Engineer: The site on our target, a Spo0A C-terminal domain-containing protein from Bacillota, mixes several arginines with a glutamate and small nonpolar patches. How does a 70-residue helical minibinder satisfy such different chemistries at once?

The target sequence: MQTMELNRTDDPGLMEYVTEFMLDMGVPAHLKGYHYLRTAILMAGKDMEVVGSVTKLLYPEIAKLFKTTEQKVERAIRNAIEVSWVRGNADTFEDLFGYSFLTGNTRPTNSEYIAQIADRIRLEMA

The starting binder: GRREAREAIARSRAFLRALGDDDVEFAERQHAILRALLAEARRSGTFSPDLIEQLETHVDIFEEFLEYLA

Structure prediction before any mutation:
């Protein structure tokens, strides 16, 4: 991550920022869940209420956009998070999830993962 | 059984952590083992939902990895 200059660009600049953050988190671009997860984080960054009801608000919209099912969206995101959890940068994970990441050993739920990244992005983007 | 499933998942995680992207033969063997264990878990009824979910997750991960390399 670059020095703490905030990206003040529109949605394309936000897309680039989220993409670089996901690479730090160890999410491989070849997974179907990469694209769903990026979209989920972007949606939550604009409206955090979507993570309060992922099955009613988040997965249906992603499923519509990618012409797939809500079940496939949920499952693909879960798979991407598993890889991220295993491979991701430990310092980045500690910054997001705190000390309990190092001691808990429990993979975050889809909504927990999305919410933490979206909240961080909202704080770093004007 | 359940012990074999937990061991297979541990090997899967170690492979992912080590970035073994060029070990296609390991990935093919691991995928076959995980699929067999998942089939057993679905037949058996003795595996916890969490263990079944972990098996499903790692089967999916290896399927996508092998498709990417194809």
């Amino acid at each position: 991550m670059q020095t703490m200059e905030l990206n003040r660009t529109d949605d394309p600049g936000l897309m680039e920022y989220v993409t670089e953050f996901m690479l730090d988190m160890g999410v491989p671009a070849h997974l179907k869940g990469y694209h769903y997860l990026r979209t989920a984080i972007l949606m939550a960054g604009k409206d955090m209420e979507v993570v309060g009801s992922v099955t009613k608000l988040l997965y249906p919209e992603i499923a519509k956009l990618f012409k797939t099912t809500e079940q496939k969206v949920e499952r693909a995101i879960r798979n991407a998070i598993e890889v991220s959890w295993v491979r991701g940068n430990a310092d980045t994970f500690e910054d997001l999830f705190g000390y309990s990441f190092l001691t808990g050993n429990t993979r975050p739920t889809n909504s927990e993962y999305i919410a933490q990244i979206a909240d961080r992005i909202r704080l770093e983007m004007a | 059984g359940r012990r074999e499933a937990r061991e297979a998942i541990a090997r899967s995680r170690a492979f992912l952590r080590a970035l073994g992207d060029d070990d296609v033969e390991f990935a093919e063997r691991q995928h076959a083992i995980l699929r067999a264990l998942l089939a057993e878990a679905r037949r058996s009824g003795t595996f916890s939902p969490d263990l079944i979910e972990q098996l499903e997750t790692h089967v999916d991960i290896f399927e996508e990895f092998l498709e990417y390399l194809a």

Analyst: Its third helix lies along the target's stretch from Arg75 to Val83 and reaches target His30, Leu31 and Lys32. Its first helix and the following loop meet target Val86 and Arg87. Every structure and binding effect here comes from prediction, not laboratory measurement.

Engineer: Each variant edits the parent sequence, the best binder so far. Does R13A/D60E disrupt association with the target?

Analyst: Yes, predicted association is severely disrupted. In the parent, Arg13 on the first helix forms a salt bridge with target Glu82 and rests against Val86. Asp60 on the third pairs with target Arg75 and hydrogen-bonds to Asn79. The variant has no reliable placement, perhaps because alanine drops the charge or glutamate overshoots its partners.

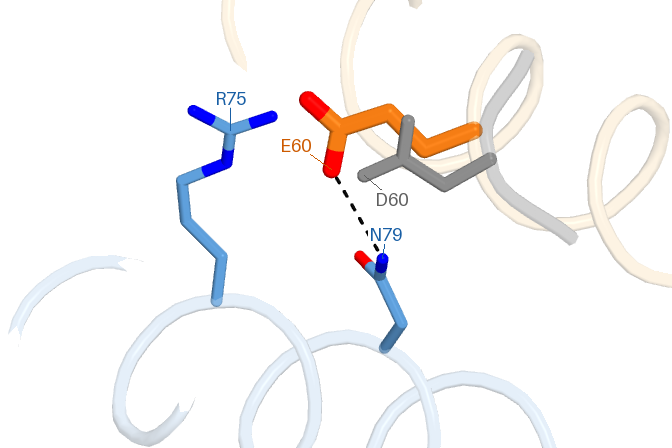
D60E beside target Arg75 and Asn79, with the old side chain gray, the new one orange and target residues blue. These views use one predicted model apiece and draw its polar contacts as dashes; the text counts only contacts that most of the models share.

Engineer: Judge E53D/I61T: does binding drop?

Analyst: Yes, predicted binding drops sharply, and the docking becomes uncertain. On the third helix, Glu53 bridges target Arg78 and Arg107, while Ile61 nestles against target Asn79, Glu82 and Val83. Aspartate shortens the reach and threonine offers less nonpolar surface; either could matter.

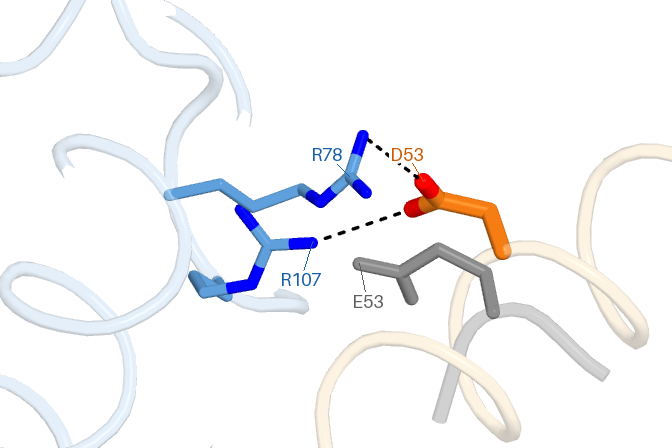
E53D with target Arg78 and Arg107.

Engineer: Give me a call on T57A/E64S: keep, cut, or indifferent?

Analyst: Cut; modelled binding is far worse, with no dependable pose. Thr57 sits against target Asn79 and Glu82. Further along the third helix, Glu64 leans on target Leu31 and hydrogen-bonds to the backbone of Lys32. The smaller replacements may leave gaps.

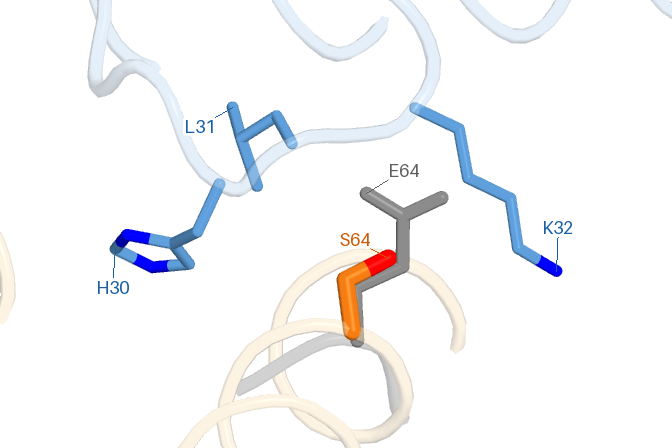
E64S with target His30, Leu31 and Lys32.

Engineer: True or false: L16K/E56F changes binding very little.

Analyst: False; predicted binding deteriorates greatly. Leu16 on the first helix only grazes target Val86 and Arg87, as Glu56 on the third does target Arg75 and Arg78. The variant cannot be placed with confidence. Adding a positive charge and removing a negative one plausibly suits these arginines poorly.

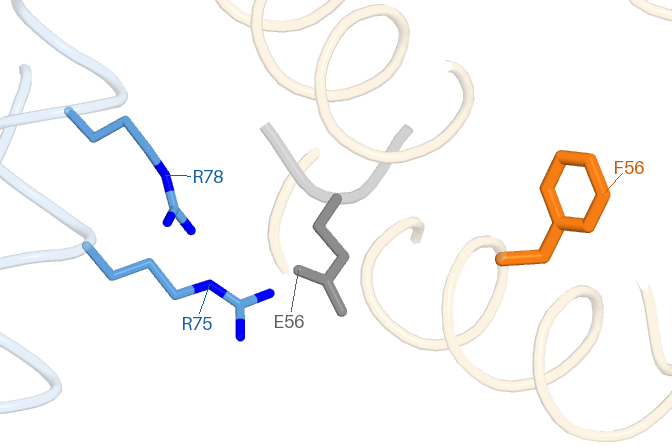
E56F overlaid on the parent's pose, with target Arg75 and Arg78.

Engineer: Does binding get worse or better with E56D/Y68D?

Analyst: Most likely neither, by prediction, so the parent stays. Asp56 turns a glancing contact into salt bridges with target Arg75 and Arg78, and binder Asp60 also engages Arg78. Near the binder's end, Asp68 keeps tyrosine's contact with target His30 and adds a hydrogen bond. The cost of stripping water from charged groups may offset these gains.

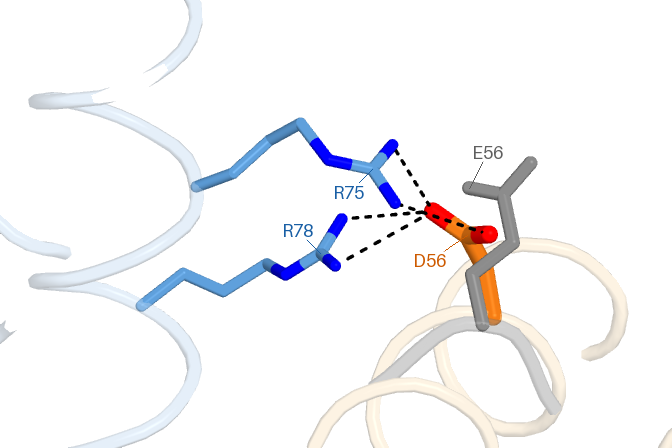
E56D with target Arg75 and Arg78.

Engineer: Does R11A/Y68H disrupt association?

Analyst: No, predicted association is promoted, and both edits enter the parent sequence. Position 11 on the first helix has no lasting target contact either way, and His68 rests against target His30 as tyrosine did. The contacts don't explain the gain, though alanine favors helices and removes a positive charge.

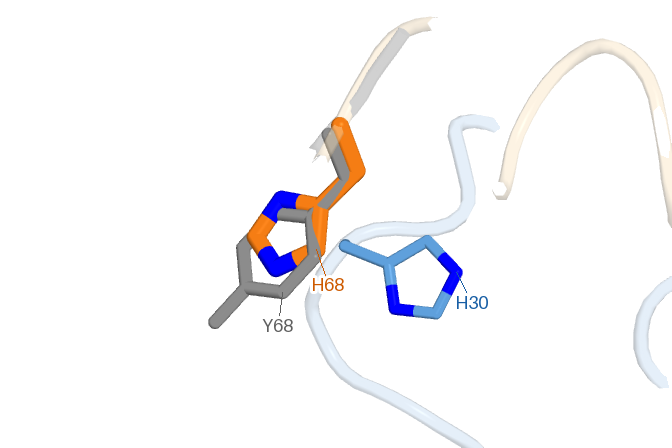
Y68H with target His30.

Engineer: Judge R6E/F65T: does binding drop?

Analyst: No, it holds steady in the prediction, and the parent is retained. Position 6 on the first helix stays out of the interface. At 65 on the third, threonine skims target His30 just as phenylalanine did. Binder Arg13 now sits near the like-charged target Arg107, with no evident net penalty.

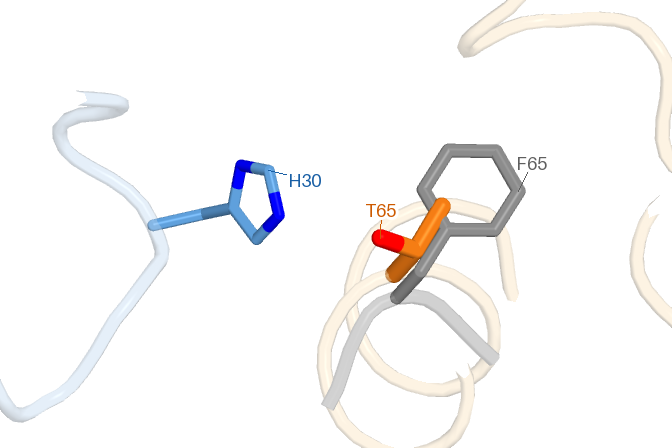
F65T with target His30.

Engineer: Your call on E4A/E25D?

Analyst: Cut; computed binding is much worse, and the pose is unreliable. Neither Glu4 on the first helix nor Glu25 on the second makes steady target contact, so the interface offers no explanation. An effect on the binder's fold is possible, since aspartate favors helices less than glutamate.

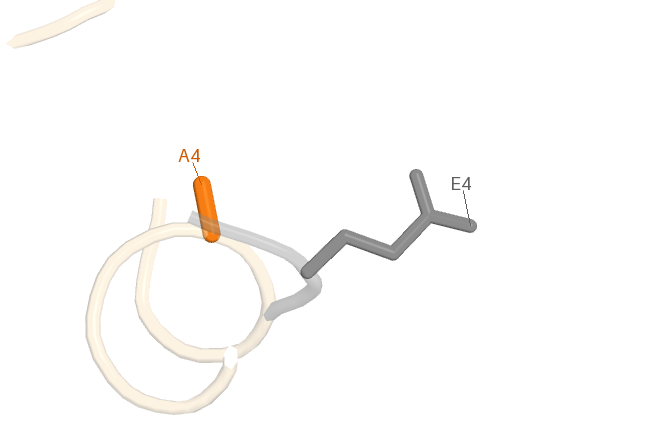
E4A overlaid on the parent's pose, with no target residue near enough to draw.

Engineer: True or false: E53D/F65S changes binding very little.

Analyst: False; predicted binding deteriorates. Asp53 keeps the salt bridges to target Arg78 and Arg107 but loses glutamate's snug fit against Arg78. Ser65 gains a hydrogen bond to target His30, and binder Glu56 now pairs with target Arg75. Perhaps those polar gains cannot replace the lost side-chain surface.

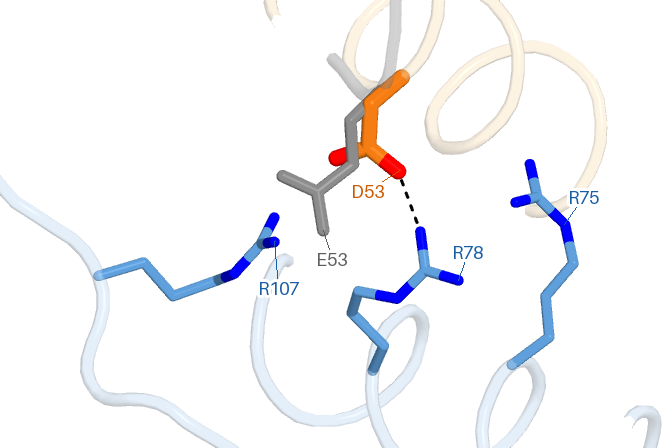
E53D with target Arg75, Arg78 and Arg107.

Engineer: Is binding worse or better with A27L/I33V?

Analyst: Better, most likely, according to the prediction, so both edits join the parent sequence. These second-helix positions have no steady target contact before or after. Elsewhere, binder Phe65 settles against target His30 and Ile61 against target Asn79, although binder Arg13 nears target Arg107. I infer that the helices repack subtly, changing how the binding face is presented.

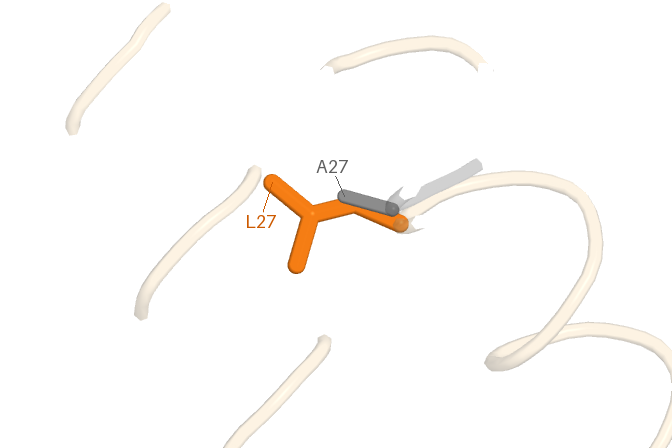
A27L, with no target residue near enough to draw.

Engineer: Does T57D/F65L disrupt association?

Analyst: Yes, heavily, in the model. Asp57 gains salt bridges to target Arg75 and Arg78 and still touches Asn79, but gives up threonine's contact with Glu82. Phe65 now spans target His30, Leu31 and Arg87 in the parent, whereas leucine reaches only His30. Binder Asp60 also loses target Asn79, and binder Leu16 loses its backbone hydrogen bond to target Arg87. The new charge pairs seem to come at the expense of the wider fit.

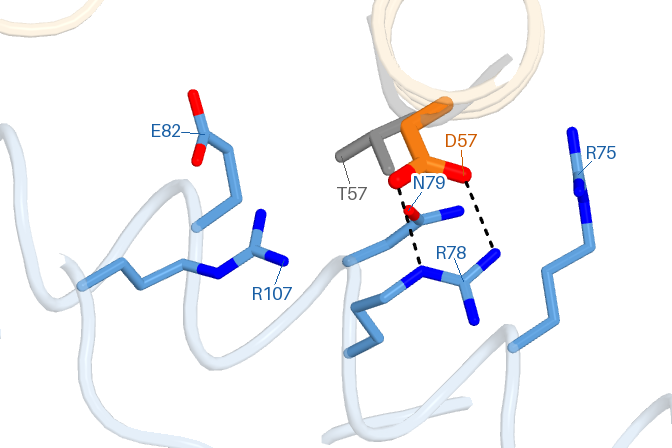
T57D with target Arg75, Arg78, Asn79, Glu82 and Arg107.

Engineer: Judge E53Q/E67G: does binding drop?

Analyst: Yes, predicted binding falls steeply, with no trustworthy placement. Glutamine would ease Glu53's repulsion from target Glu74, but cannot form its salt bridges with Arg78 and Arg107. Glu67 only brushes target Lys32, yet glycine there could fray the third helix.

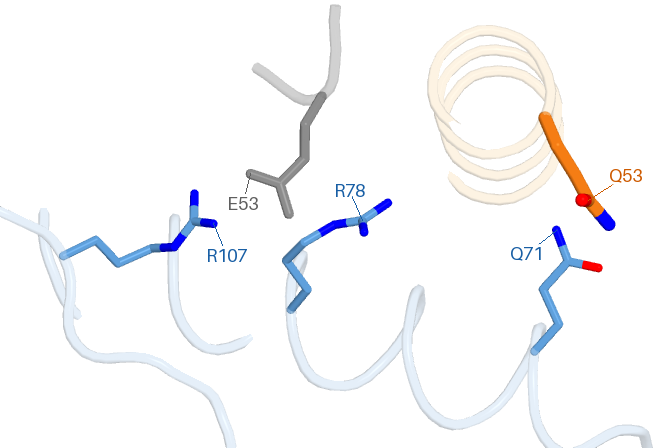
E53Q overlaid on the parent's pose, with target Gln71, Arg78 and Arg107.

Engineer: Keep, cut, or indifferent on L16F/D21E?

Analyst: Cut; predicted binding worsens. Phe16 keeps the backbone hydrogen bond to target Arg87 and adds contact with Val83 and Val86. In the binder's loop, Glu21 preserves aspartate's salt bridge to Arg87. The contacts don't account for the decline, though the larger side chains might strain the local structure.

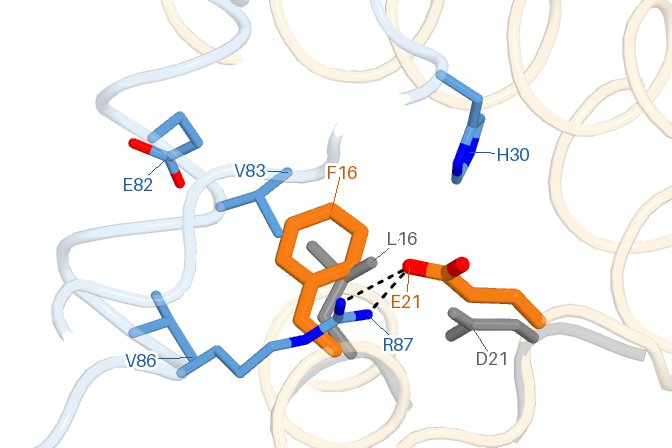
L16F/D21E with target His30, Glu82, Val83, Val86 and Arg87.

Engineer: True or false: D21G/E64G changes binding very little.

Analyst: False; modelled binding deteriorates badly. Position 21 loses its salt bridge to target Arg87, and position 64 loses its hold on target Leu31 and the Lys32 backbone. Glycine has no side chain to supply these contacts, and it may also loosen the third helix.

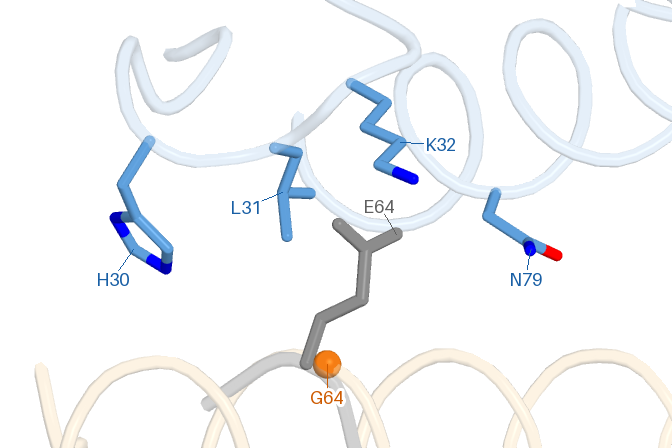
E64G with target His30, Leu31, Lys32 and Asn79.

Engineer: Worse or better with E53D/H58R?

Analyst: Much worse, the prediction says, and the docking is uncertain. His58 on the third helix lies against target Glu82 and hydrogen-bonds to it. Arginine could pair with that glutamate, but it is longer and brings positive charge toward target arginines. Asp53 kept its salt bridges alongside F65S, which casts suspicion on H58R without isolating it.

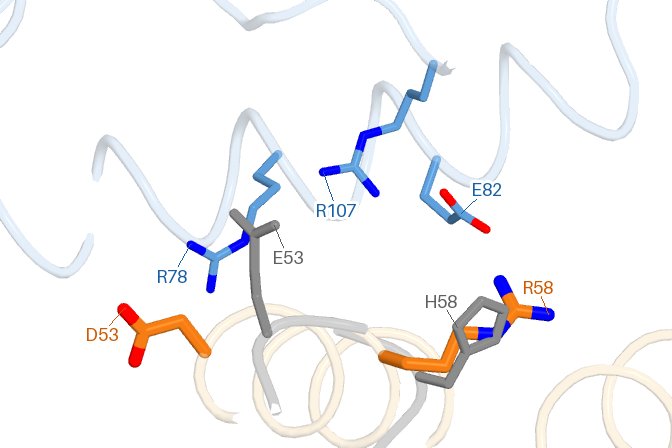
E53D/H58R overlaid on the parent's pose, with target Arg78, Glu82 and Arg107.

Engineer: Does L16F/I61Q disrupt association?

Analyst: Yes, predicted association suffers greatly, and no pose is convincing. Phe16 previously allowed docking and kept its backbone bond to target Arg87, so glutamine is the likelier culprit. As with threonine, a polar group may poorly replace Ile61 against target Asn79, Glu82 and Val83.

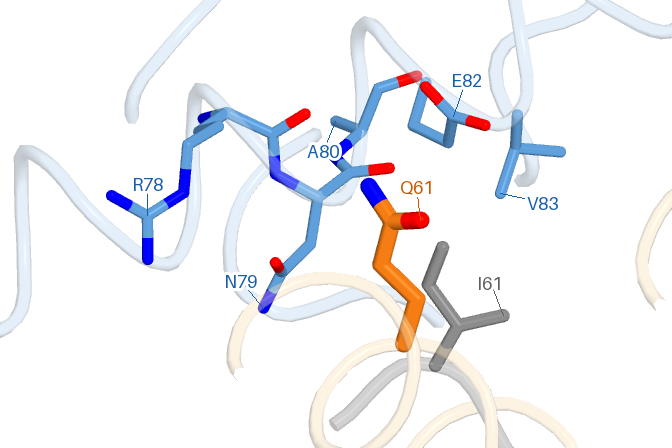
I61Q overlaid on the parent's pose, with target Arg78, Asn79, Ala80, Glu82 and Val83.

Engineer: Judge R17N/H68Y: does binding drop?

Analyst: Yes, it is predicted to drop. On the first helix, Asn17 trades arginine's contact along target Val86 for a hydrogen bond to that residue's backbone. The restored Tyr68 still meets target His30. The result fits a preference for histidine at 68, but the shorter side chain at 17 could equally explain it.

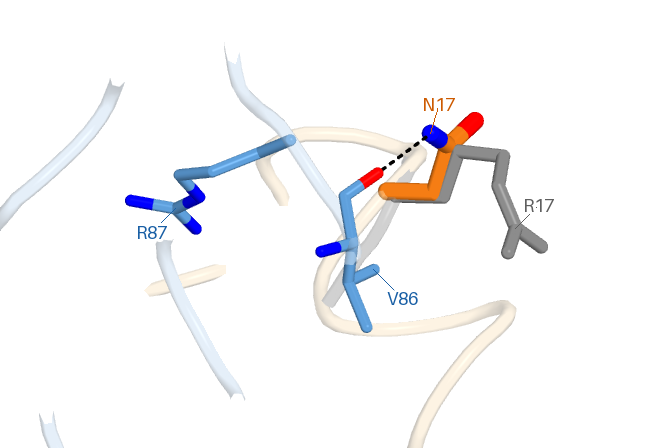
R17N with target Val86 and Arg87.

Engineer: What is your call on H58F/F65Y?

Analyst: Cut; expected binding worsens. Phe58 still touches target Glu82 but cannot hydrogen-bond to it. Tyr65 stays against target His30 and Leu31, while its contact with Arg87 becomes a hydrogen bond. Binder Leu16 now leans on Arg87 but loses its backbone bond there. Either lost hydrogen bond might outweigh the new one.

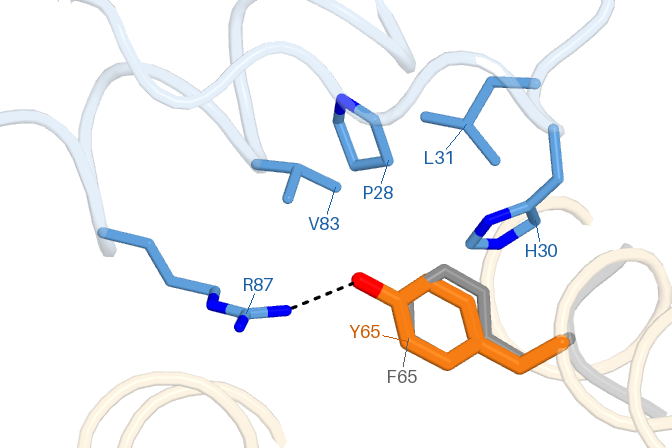
F65Y with target Pro28, His30, Leu31, Val83 and Arg87.

Engineer: True or false: E56D/E64Y changes binding very little.

Analyst: False; predicted binding deteriorates sharply, leaving no credible placement. Asp56 was tolerated earlier, pairing with target Arg75 and Arg78, so E64Y is more suspect. A bulky ring probably cannot reproduce Glu64's fit against target Leu31 and its bond to the Lys32 backbone.

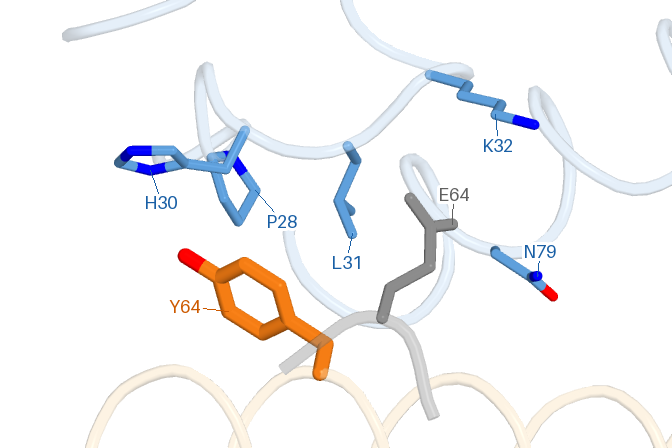
E64Y overlaid on the parent's pose, with target Pro28, His30, Leu31, Lys32 and Asn79.

Engineer: Which design comes out best?

Analyst: The one carrying R11A/A27L/I33V/Y68H. It ranks far above the start in predicted binding and has a confidently modelled interface, although only His68 among its edited residues touches the target.

The final sequence: GRREAREAIAASRAFLRALGDDDVEFLERQHAVLRALLAEARRSGTFSPDLIEQLETHVDIFEEFLEHLA

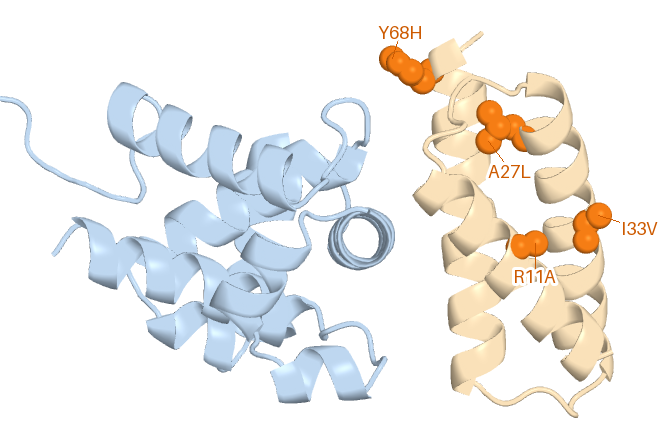
The whole final complex, with the target pale blue, the binder pale orange and side chains differing from the start as orange spheres.

Engineer: So what does this target want from a binder?

Analyst: The predictions favor binder carboxylates at Glu53 for target Arg78 and Arg107, Asp60 for Arg75 and Asn79, Asp21 for Arg87, and Glu64 for the Lys32 backbone. They favor binder Arg13 and His58 as polar partners for target Glu82, with compact Thr57 and nonpolar Ile61 filling the center. Binder Leu16, Arg17 and Leu19 cover target Val86 and Arg87, while the rings of Phe65 and His68 meet target His30.

Because edits came in pairs, individual preferences remain inferences. The predictions argue against polar replacements at binder position 61, shrinking or enlarging Glu64, and adding salt bridges at the cost of close fit. Positions away from the interface deserve care too, since edits there accompany both gains and losses in predicted binding.